Q: How can a nanobody grip a surface where nonpolar patches sit among acidic and basic side chains, beside exposed backbone that needs hydrogen-bond partners? The target is an antibiotic biosynthesis monooxygenase.

Target sequence: MYIVGISIYVKEEFREAFIKETLENAKNTRQEPLNLRFDVPQSRDDPNKFFLYEVYKNESGMAAHKETAHYKKWRENVAPMMAKPREGIKYTNLFPETEEAFEAK

Starting nanobody: EVQLVESGGGLVQPGGSLRLSCAASGFTFKFFEFSWVRQAPGKGLEWIGRIDYEGRTEYNPSLKSLVTISRDNSKNTLYLQMNSLRAEDTATYYCAREAGYYGDDDDDDGEGKTYWGQGTTVTVSS

Folding the sequences together gives this model.
């Protein structure tokens, strides 16, 4: 499975707009055939800090996601909202081990 | 597709005034900061000023008294008002959408690119 965690820091004045755009992208992404998970937690300590937790069947799933209209819209619209570049880290799934355990759509 | 199209250029007499427009499409205009830049024949690029998403402006100090930048978010249009034009103001004028931040997992280096219009030419001549 292809797992990515994305750390996001937004400008305070854009916080509500960022949430709106990101939830729209999240809902559409969960309809993608190769997406297994798309979570959008907000930090309790800093309401302008977010984490995206994304799981795809494989690298092709992430590649397909980046070609979608909803990803491209999100990428362009939130660029001016960022306080700094978002940071993505790739992960190996130690638990759960199966695709079925990730599908909570 | 991101598009910026300048218009309103042409021939104007010294001491005259001109308003340039920059029509934008393919993105959410109200979220972005914009700049105006000009290039006189045979010269480098000269920054005129910028306008942020809240409408706050910053100008090149040498041009500050001659120019006003504004935006109309309902028309997706950026404006440059120029007054008291001189022969040295003859140039091609460009609008630009300023870069935001992207991710380090995109094709970009986490800093987006500036998008430019094709320019509109202003000639100040009697």
């Amino acid at each position: 499975m292809y797992i990515v965690g994305i750390s996001i820091y937004v400008k305070e004045e854009f916080r509500e707009a960022f949430i709106k755009e990101t939830l729209e992208n999240a809902k559409n992404t969960r309809q993608e055939p190769l997406n297994l998970r798309f979570d959008v937690p907000q930090s309790r300590d800093d309401p302008n800090k977010f984490f995206l937790y994304e799981v795809y069947k494989n690298e092709s799933g992430m590649a397909a996601h980046k070609e979608t209209a909803h990803y491209k819209k999100w990428r362009e619209n939130v660029a001016p909202m960022m306080a700094k570049p978002r940071e993505g880290i790739k992960y190996t799934n130690l638990f759960p081990e199966t695709e079925e355990a990730f599908e909570a759509k | 597709e991101v598009q910026l199209v300048e218009s309103g250029g042409g021939l104007v007499q010294p001491g005259g005034s001109l308003r340039l427009s920059c029509a934008a499409s393919g993105f959410t205009f109200k979220f972005f900061e914009f700049s105006w830049v000009r290039q006189a024949p045979g010269k480098g690029l000269e920054w005129i000023g910028r306008i942020d998403y809240e409408g706050r402006t910053e100008y090149n100090p040498s041009l500050k008294s001659l120019v006003t930048i504004s935006r109309d978010n309902s028309k997706n249009t950026l404006y440059l008002q120029m007054n008291s034009l001189r022969a040295e103001d003859t140039a091609t004028y460009y609008c630009a959408r300023e870069a935001g931040y992207y991710g380090d997992d995109d094709d970009d280096d986490g800093e987006g690119k500036t998008y430019w219009g094709q320019g509109t030419t202003v000639t100040v001549s009697s």

A: It has to match shape and polarity together, since burying a polar group without a partner costs energy. Every structure and binding effect here is computed rather than measured. Numbering runs sequentially along each chain, with no antibody scheme. Each variant is compared with the parent sequence, meaning the best design so far.

Q: What does Tyr102Met do in the binder's CDR3 loop?

A: Tyr102 lies against target Arg75, Glu76 and Ala79, hydrogen-bonds to Glu76 and pairs its backbone with Arg86. The variant ranks lower. It has no reliable modelled placement, but methionine's lack of a ring and hydroxyl may explain the loss.

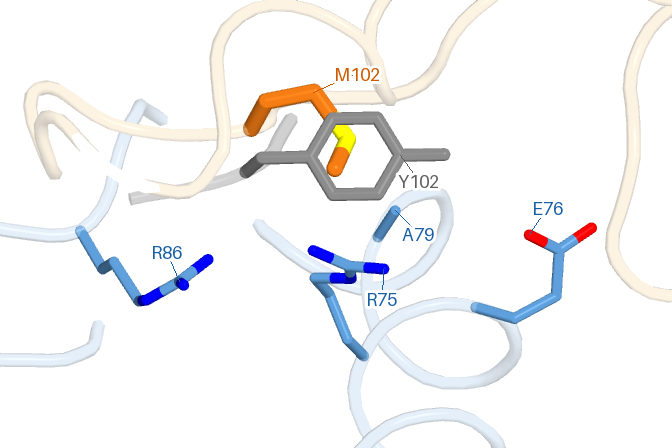
Tyr102Met, with the old side chain gray, the new one orange, and target Arg75, Glu76, Ala79 and Arg86 blue. Here and below, any dashes link polar atoms that lie close in one sampled model; a bond that most other predictions lack is treated as absent in the text.

Q: What about Phe31Glu, in CDR1?

A: Phe31 rests on a helical patch formed by target Phe14, Ala17, Asn77 and Met81. Predicted binding is weaker. The new contacts are uncertain, though a carboxylate probably sits poorly on this largely nonpolar surface.

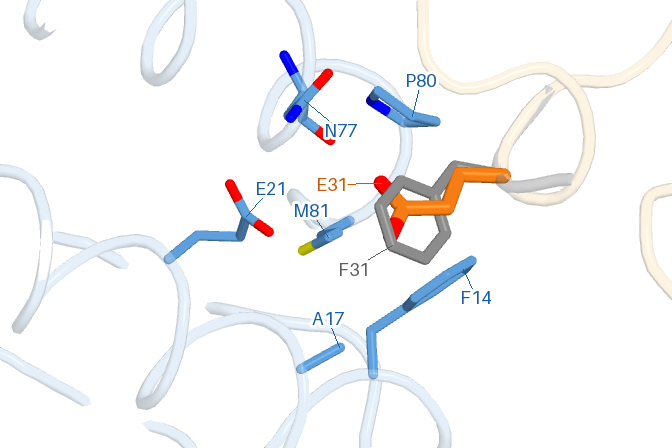
Phe31Glu laid onto the earlier pose, near target Phe14, Ala17, Asn77 and Met81.

Q: And Gly103Glu, in CDR3?

A: Gly103 only grazes target Arg86. Computed binding goes down, and no dependable arrangement emerges. A nearby arginine apparently isn't enough to make glutamate fit.

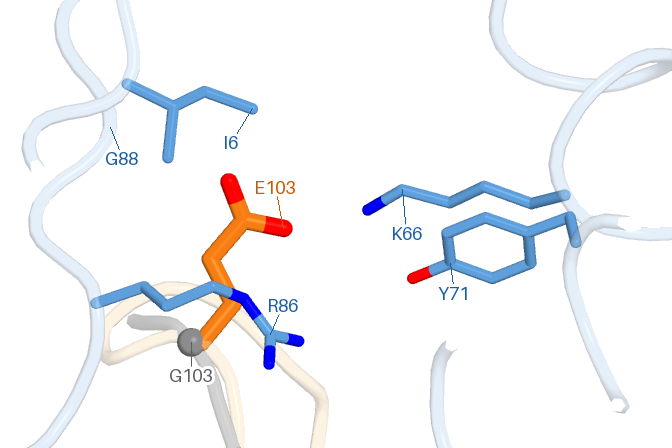
Gly103Glu with target Lys66, Tyr71 and Arg86.

Q: How does Gly103Ala fare?

A: It adds just a methyl where glycine brushes target Arg86. This variant ranks lower, with its placement unresolved. The loop may need glycine's backbone freedom, because the binder residues on either side pair with Arg86's backbone.

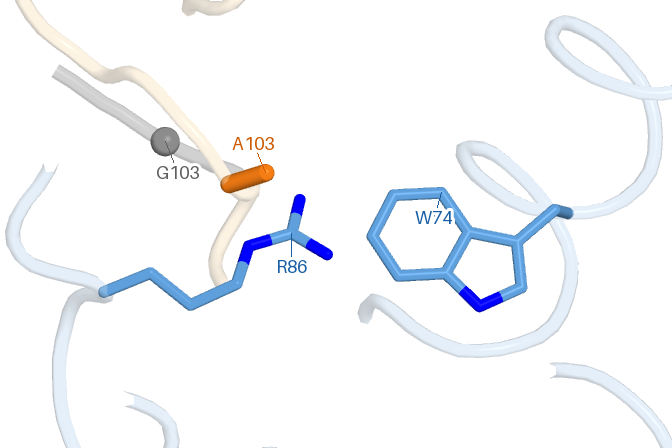
Gly103Ala with target Trp74 and Arg86.

Q: What happens with Phe31Tyr?

A: The ring that meets target Phe14, Ala17, Asn77 and Met81 acquires a hydroxyl. The modelled interface improves, and this becomes the parent sequence. Tyr31 lies against Ala17, Asn77 and Met81, and also reaches target Glu21 with a hydrogen bond. It likely works by keeping an aromatic ring on the patch while satisfying a polar neighbor.

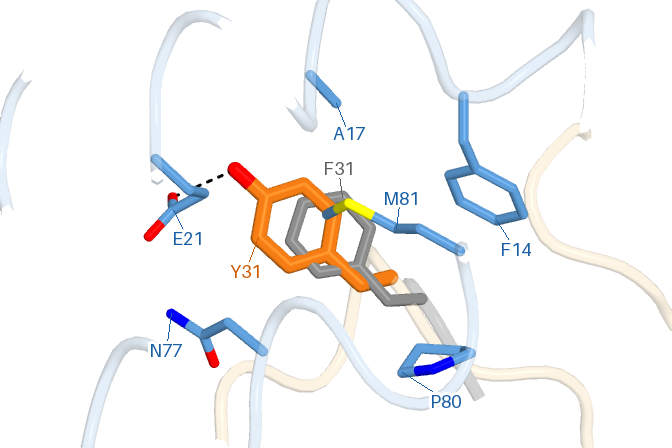
Phe31Tyr with target Phe14, Ala17, Glu21, Asn77 and Met81.

Q: What does Asp105Ala do?

A: In the parent sequence, this CDR3 aspartate makes only glancing contact with target Lys66. Predicted binding is far weaker, with no trustworthy geometry for the complex. So slight a contact doesn't explain the loss; the aspartate may help shape the loop.

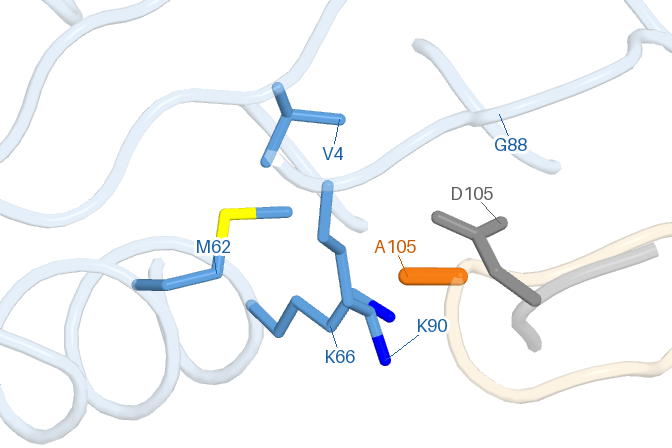
Asp105Ala laid onto the earlier pose, near target Lys66, Gly88 and Lys90.

Q: And Arg97Gly?

A: Arg97, at the base of CDR3, forms a salt bridge with target Glu76. The variant ranks far lower. Its contacts can't be assigned, but glycine cannot supply that charge pair and may also loosen the loop's base.

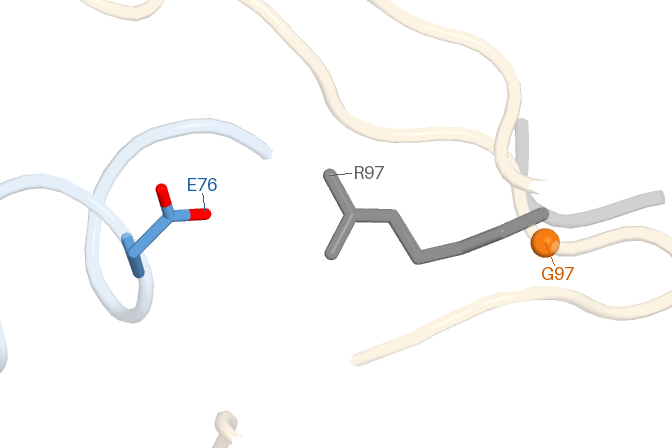
Arg97Gly with target Glu76.

Q: What about Gly103Leu?

A: A large nonpolar residue replaces the glycine skimming target Arg86. The variant is predicted to bind worse and settles into no clear position. As with glutamate and alanine, having a side chain at all may be the trouble.

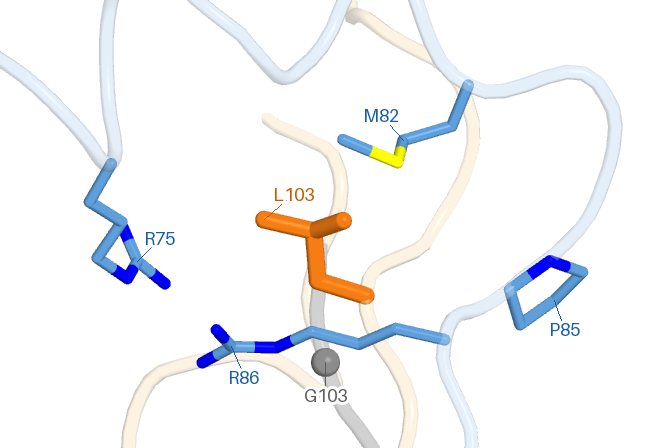
Gly103Leu with target Arg75, Met82, Pro85 and Arg86.

Q: How does Asp106Leu compare with the parent sequence?

A: Asp106 in CDR3 forms salt bridges with target Lys66 and Arg75. With leucine, computed binding goes down. The resulting geometry is uncertain, but a hydrocarbon presumably leaves those positive charges without their partner.

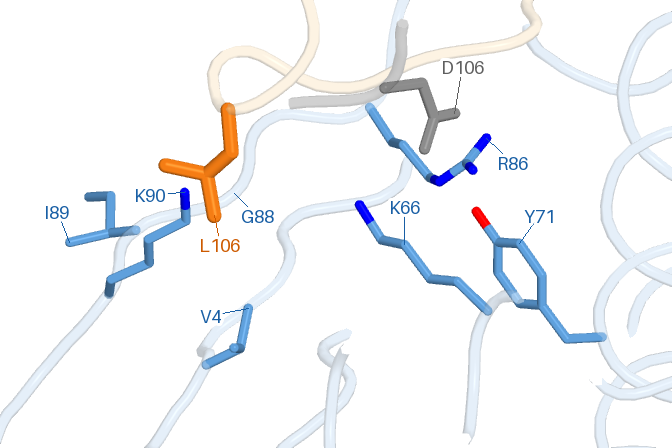
Asp106Leu laid onto the earlier pose, near target Lys66, Tyr71 and Arg86.

Q: What follows from Tyr101Ala?

A: Tyr101 in CDR3 lies along the target loop of Met82, Ala83, Lys84 and Pro85, and its backbone hydrogen-bonds to that of target Ala79. The modelled interface deteriorates sharply, leaving no credible placement. Alanine could in principle keep the backbone bond, so the missing ring is the likelier cause.

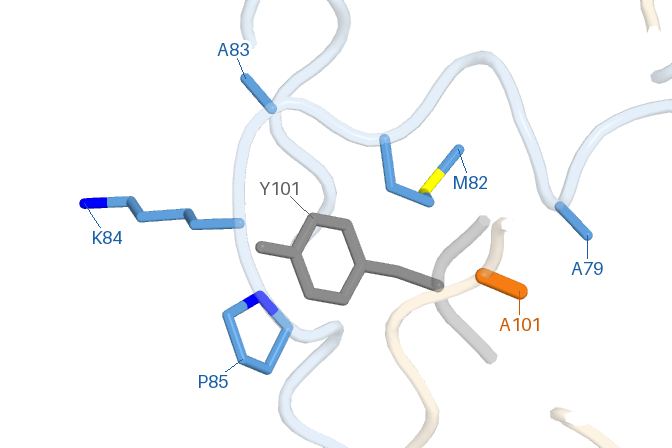
Tyr101Ala with target Ala79 and Met82 through Pro85.

Q: And Gly110Ser, further along CDR3?

A: Gly110 lightly brushes target Pro85. This variant ranks lower. Ser110 finds no lasting target contact. Binder Asp109 gains a salt bridge to target Arg75, while binder Tyr102 loses its backbone pairing with target Arg86. That suggests a loop rearrangement costing more than the new bridge repays.

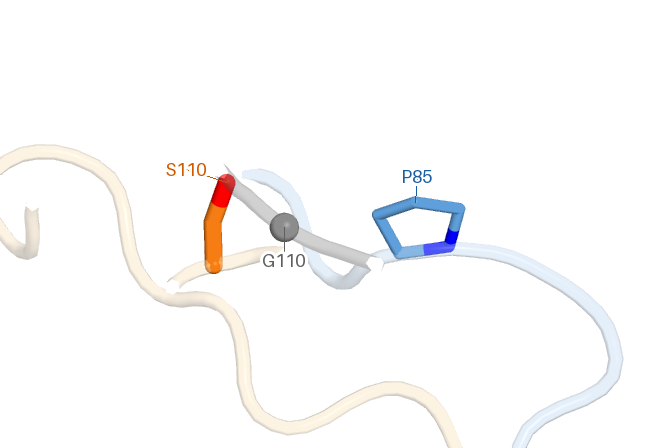
Gly110Ser with target Pro85.

Q: What does Gly103Val do?

A: It puts a branched side chain where glycine just reaches target Arg86. Predicted binding is weaker, and the contacts are unresolved. Valine restricts backbone angles, which fits the idea that this position needs glycine's flexibility.

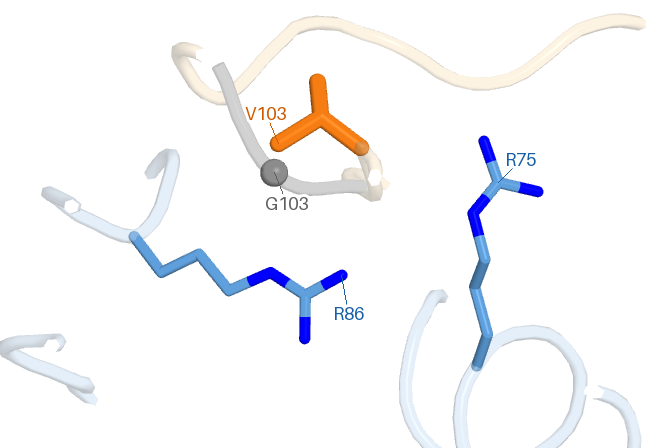
Gly103Val with target Arg75 and Arg86.

Q: What about Thr28Gln, in CDR1?

A: Thr28 hydrogen-bonds to Asn77 on a target helix. Computed binding goes down steeply, with no well-defined complex. Glutamine can hydrogen-bond too, but it may be too long and mobile to do so here.

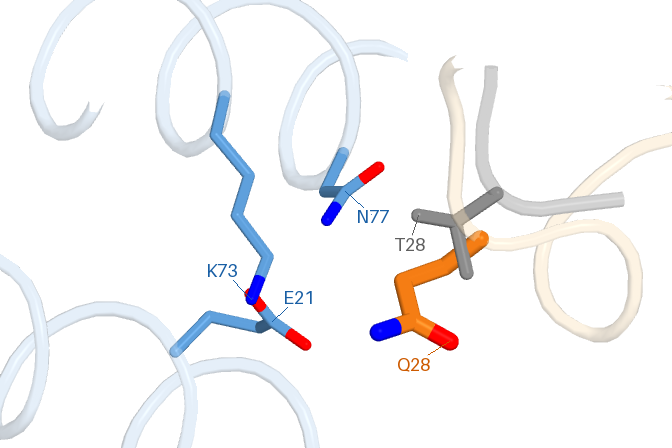
Thr28Gln with target Glu21, Lys73 and Asn77.

Q: How does Asp105Trp fare?

A: A bulky aromatic replaces the aspartate that grazes target Lys66. The variant is predicted to bind far worse and cannot be placed reliably. Small and large replacements both suffer, so losing aspartate's charge or loop-shaping role seems likelier than crowding alone, though the contacts don't settle it.

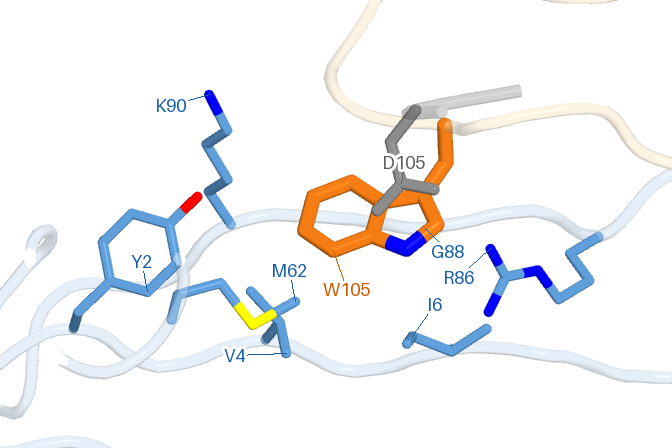
Asp105Trp with target Val4, Met62, Arg86 and Lys90.

Q: And Asp106Asn?

A: This swap keeps the shape but removes the charge that pairs with target Lys66 and Arg75. The modelled interface deteriorates. Asn106 instead lies against target Gly88 and hydrogen-bonds to its backbone. Binder Tyr102 and Asp104 lose their backbone pairing with target Arg86, although Tyr102 forms a different hydrogen bond to it, and Asp104 leaves target Glu87. Together with the leucine result, this suggests that the charge holds the loop in position.

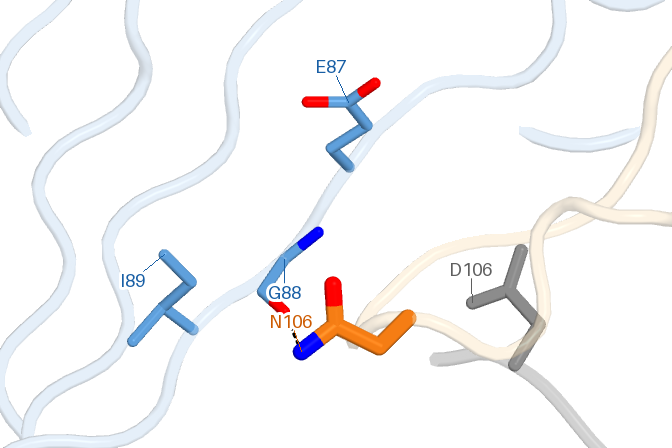
Asp106Asn, with the old binder laid onto the new pose, near target Glu87, Gly88 and Ile89.

Q: What happens with Phe32Trp?

A: Phe32 in CDR1 rests against target Pro80. Predicted binding is far stronger, so the swap joins Tyr31 in the parent sequence. Trp32 keeps the Pro80 contact and extends to target Glu76 and Ala79. Its larger ring system probably covers helical surface that phenylalanine cannot reach.

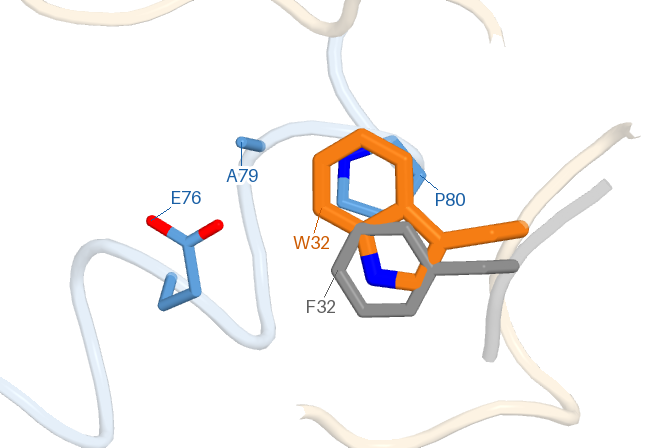
Phe32Trp with target Glu76, Ala79 and Pro80.

Q: What about Tyr101Phe?

A: This removes the hydroxyl from the residue that lines target Met82 through Pro85 and pairs with Ala79's backbone. Computed binding is about unchanged, and the parent sequence keeps tyrosine. Phe101 makes the same contacts, although binder Trp32 loses touch with target Glu76. The ring appears to matter much more than its hydroxyl.

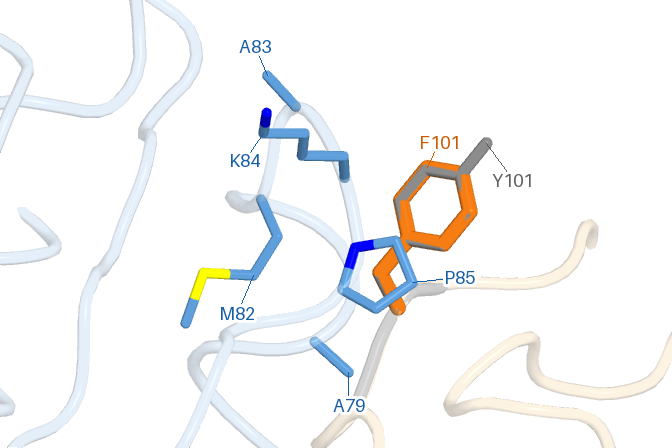
Tyr101Phe with target Ala79 and Met82 through Pro85.

Q: Which design comes out best overall?

A: The one carrying Phe31Tyr and Phe32Trp. It ranks far higher than the starting nanobody, and its interface is predicted with confidence.

Its sequence: EVQLVESGGGLVQPGGSLRLSCAASGFTFKYWEFSWVRQAPGKGLEWIGRIDYEGRTEYNPSLKSLVTISRDNSKNTLYLQMNSLRAEDTATYYCAREAGYYGDDDDDDGEGKTYWGQGTTVTVSS

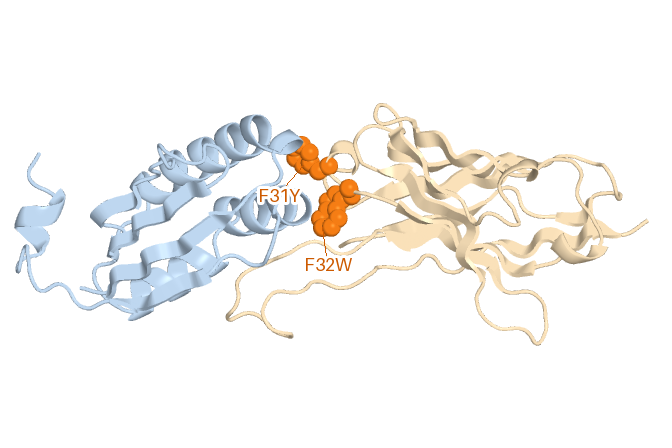
The whole final complex, with the target pale blue, the binder pale orange, and the side chains that differ from the start as orange spheres.

Q: So what does this target want from a binder?

A: The predictions favor aromatic rings across its helices and the adjoining loop. In CDR1, that means Tyr31 covering the nonpolar patch and bonding to target Glu21, and Trp32 spanning target Glu76, Ala79 and Pro80. In CDR3, it means tyrosine or phenylalanine at 101, and tyrosine at 102.

Around those rings, they favor closely matched polar partners: binder Thr28 for target Asn77, binder Arg97 for target Glu76, and binder Asp106 for target Arg75. They also favor a CDR3 shape that lets the backbones of binder Tyr102 and Asp104 pair with target Arg86.

The changes to avoid, by these predictions, are stripping away the rings, neutralizing the salt bridges and lengthening Thr28 to glutamine. The binder's Gly103, Asp105 and Gly110 are also best kept: they hardly meet the target, yet every replacement tried weakens predicted binding.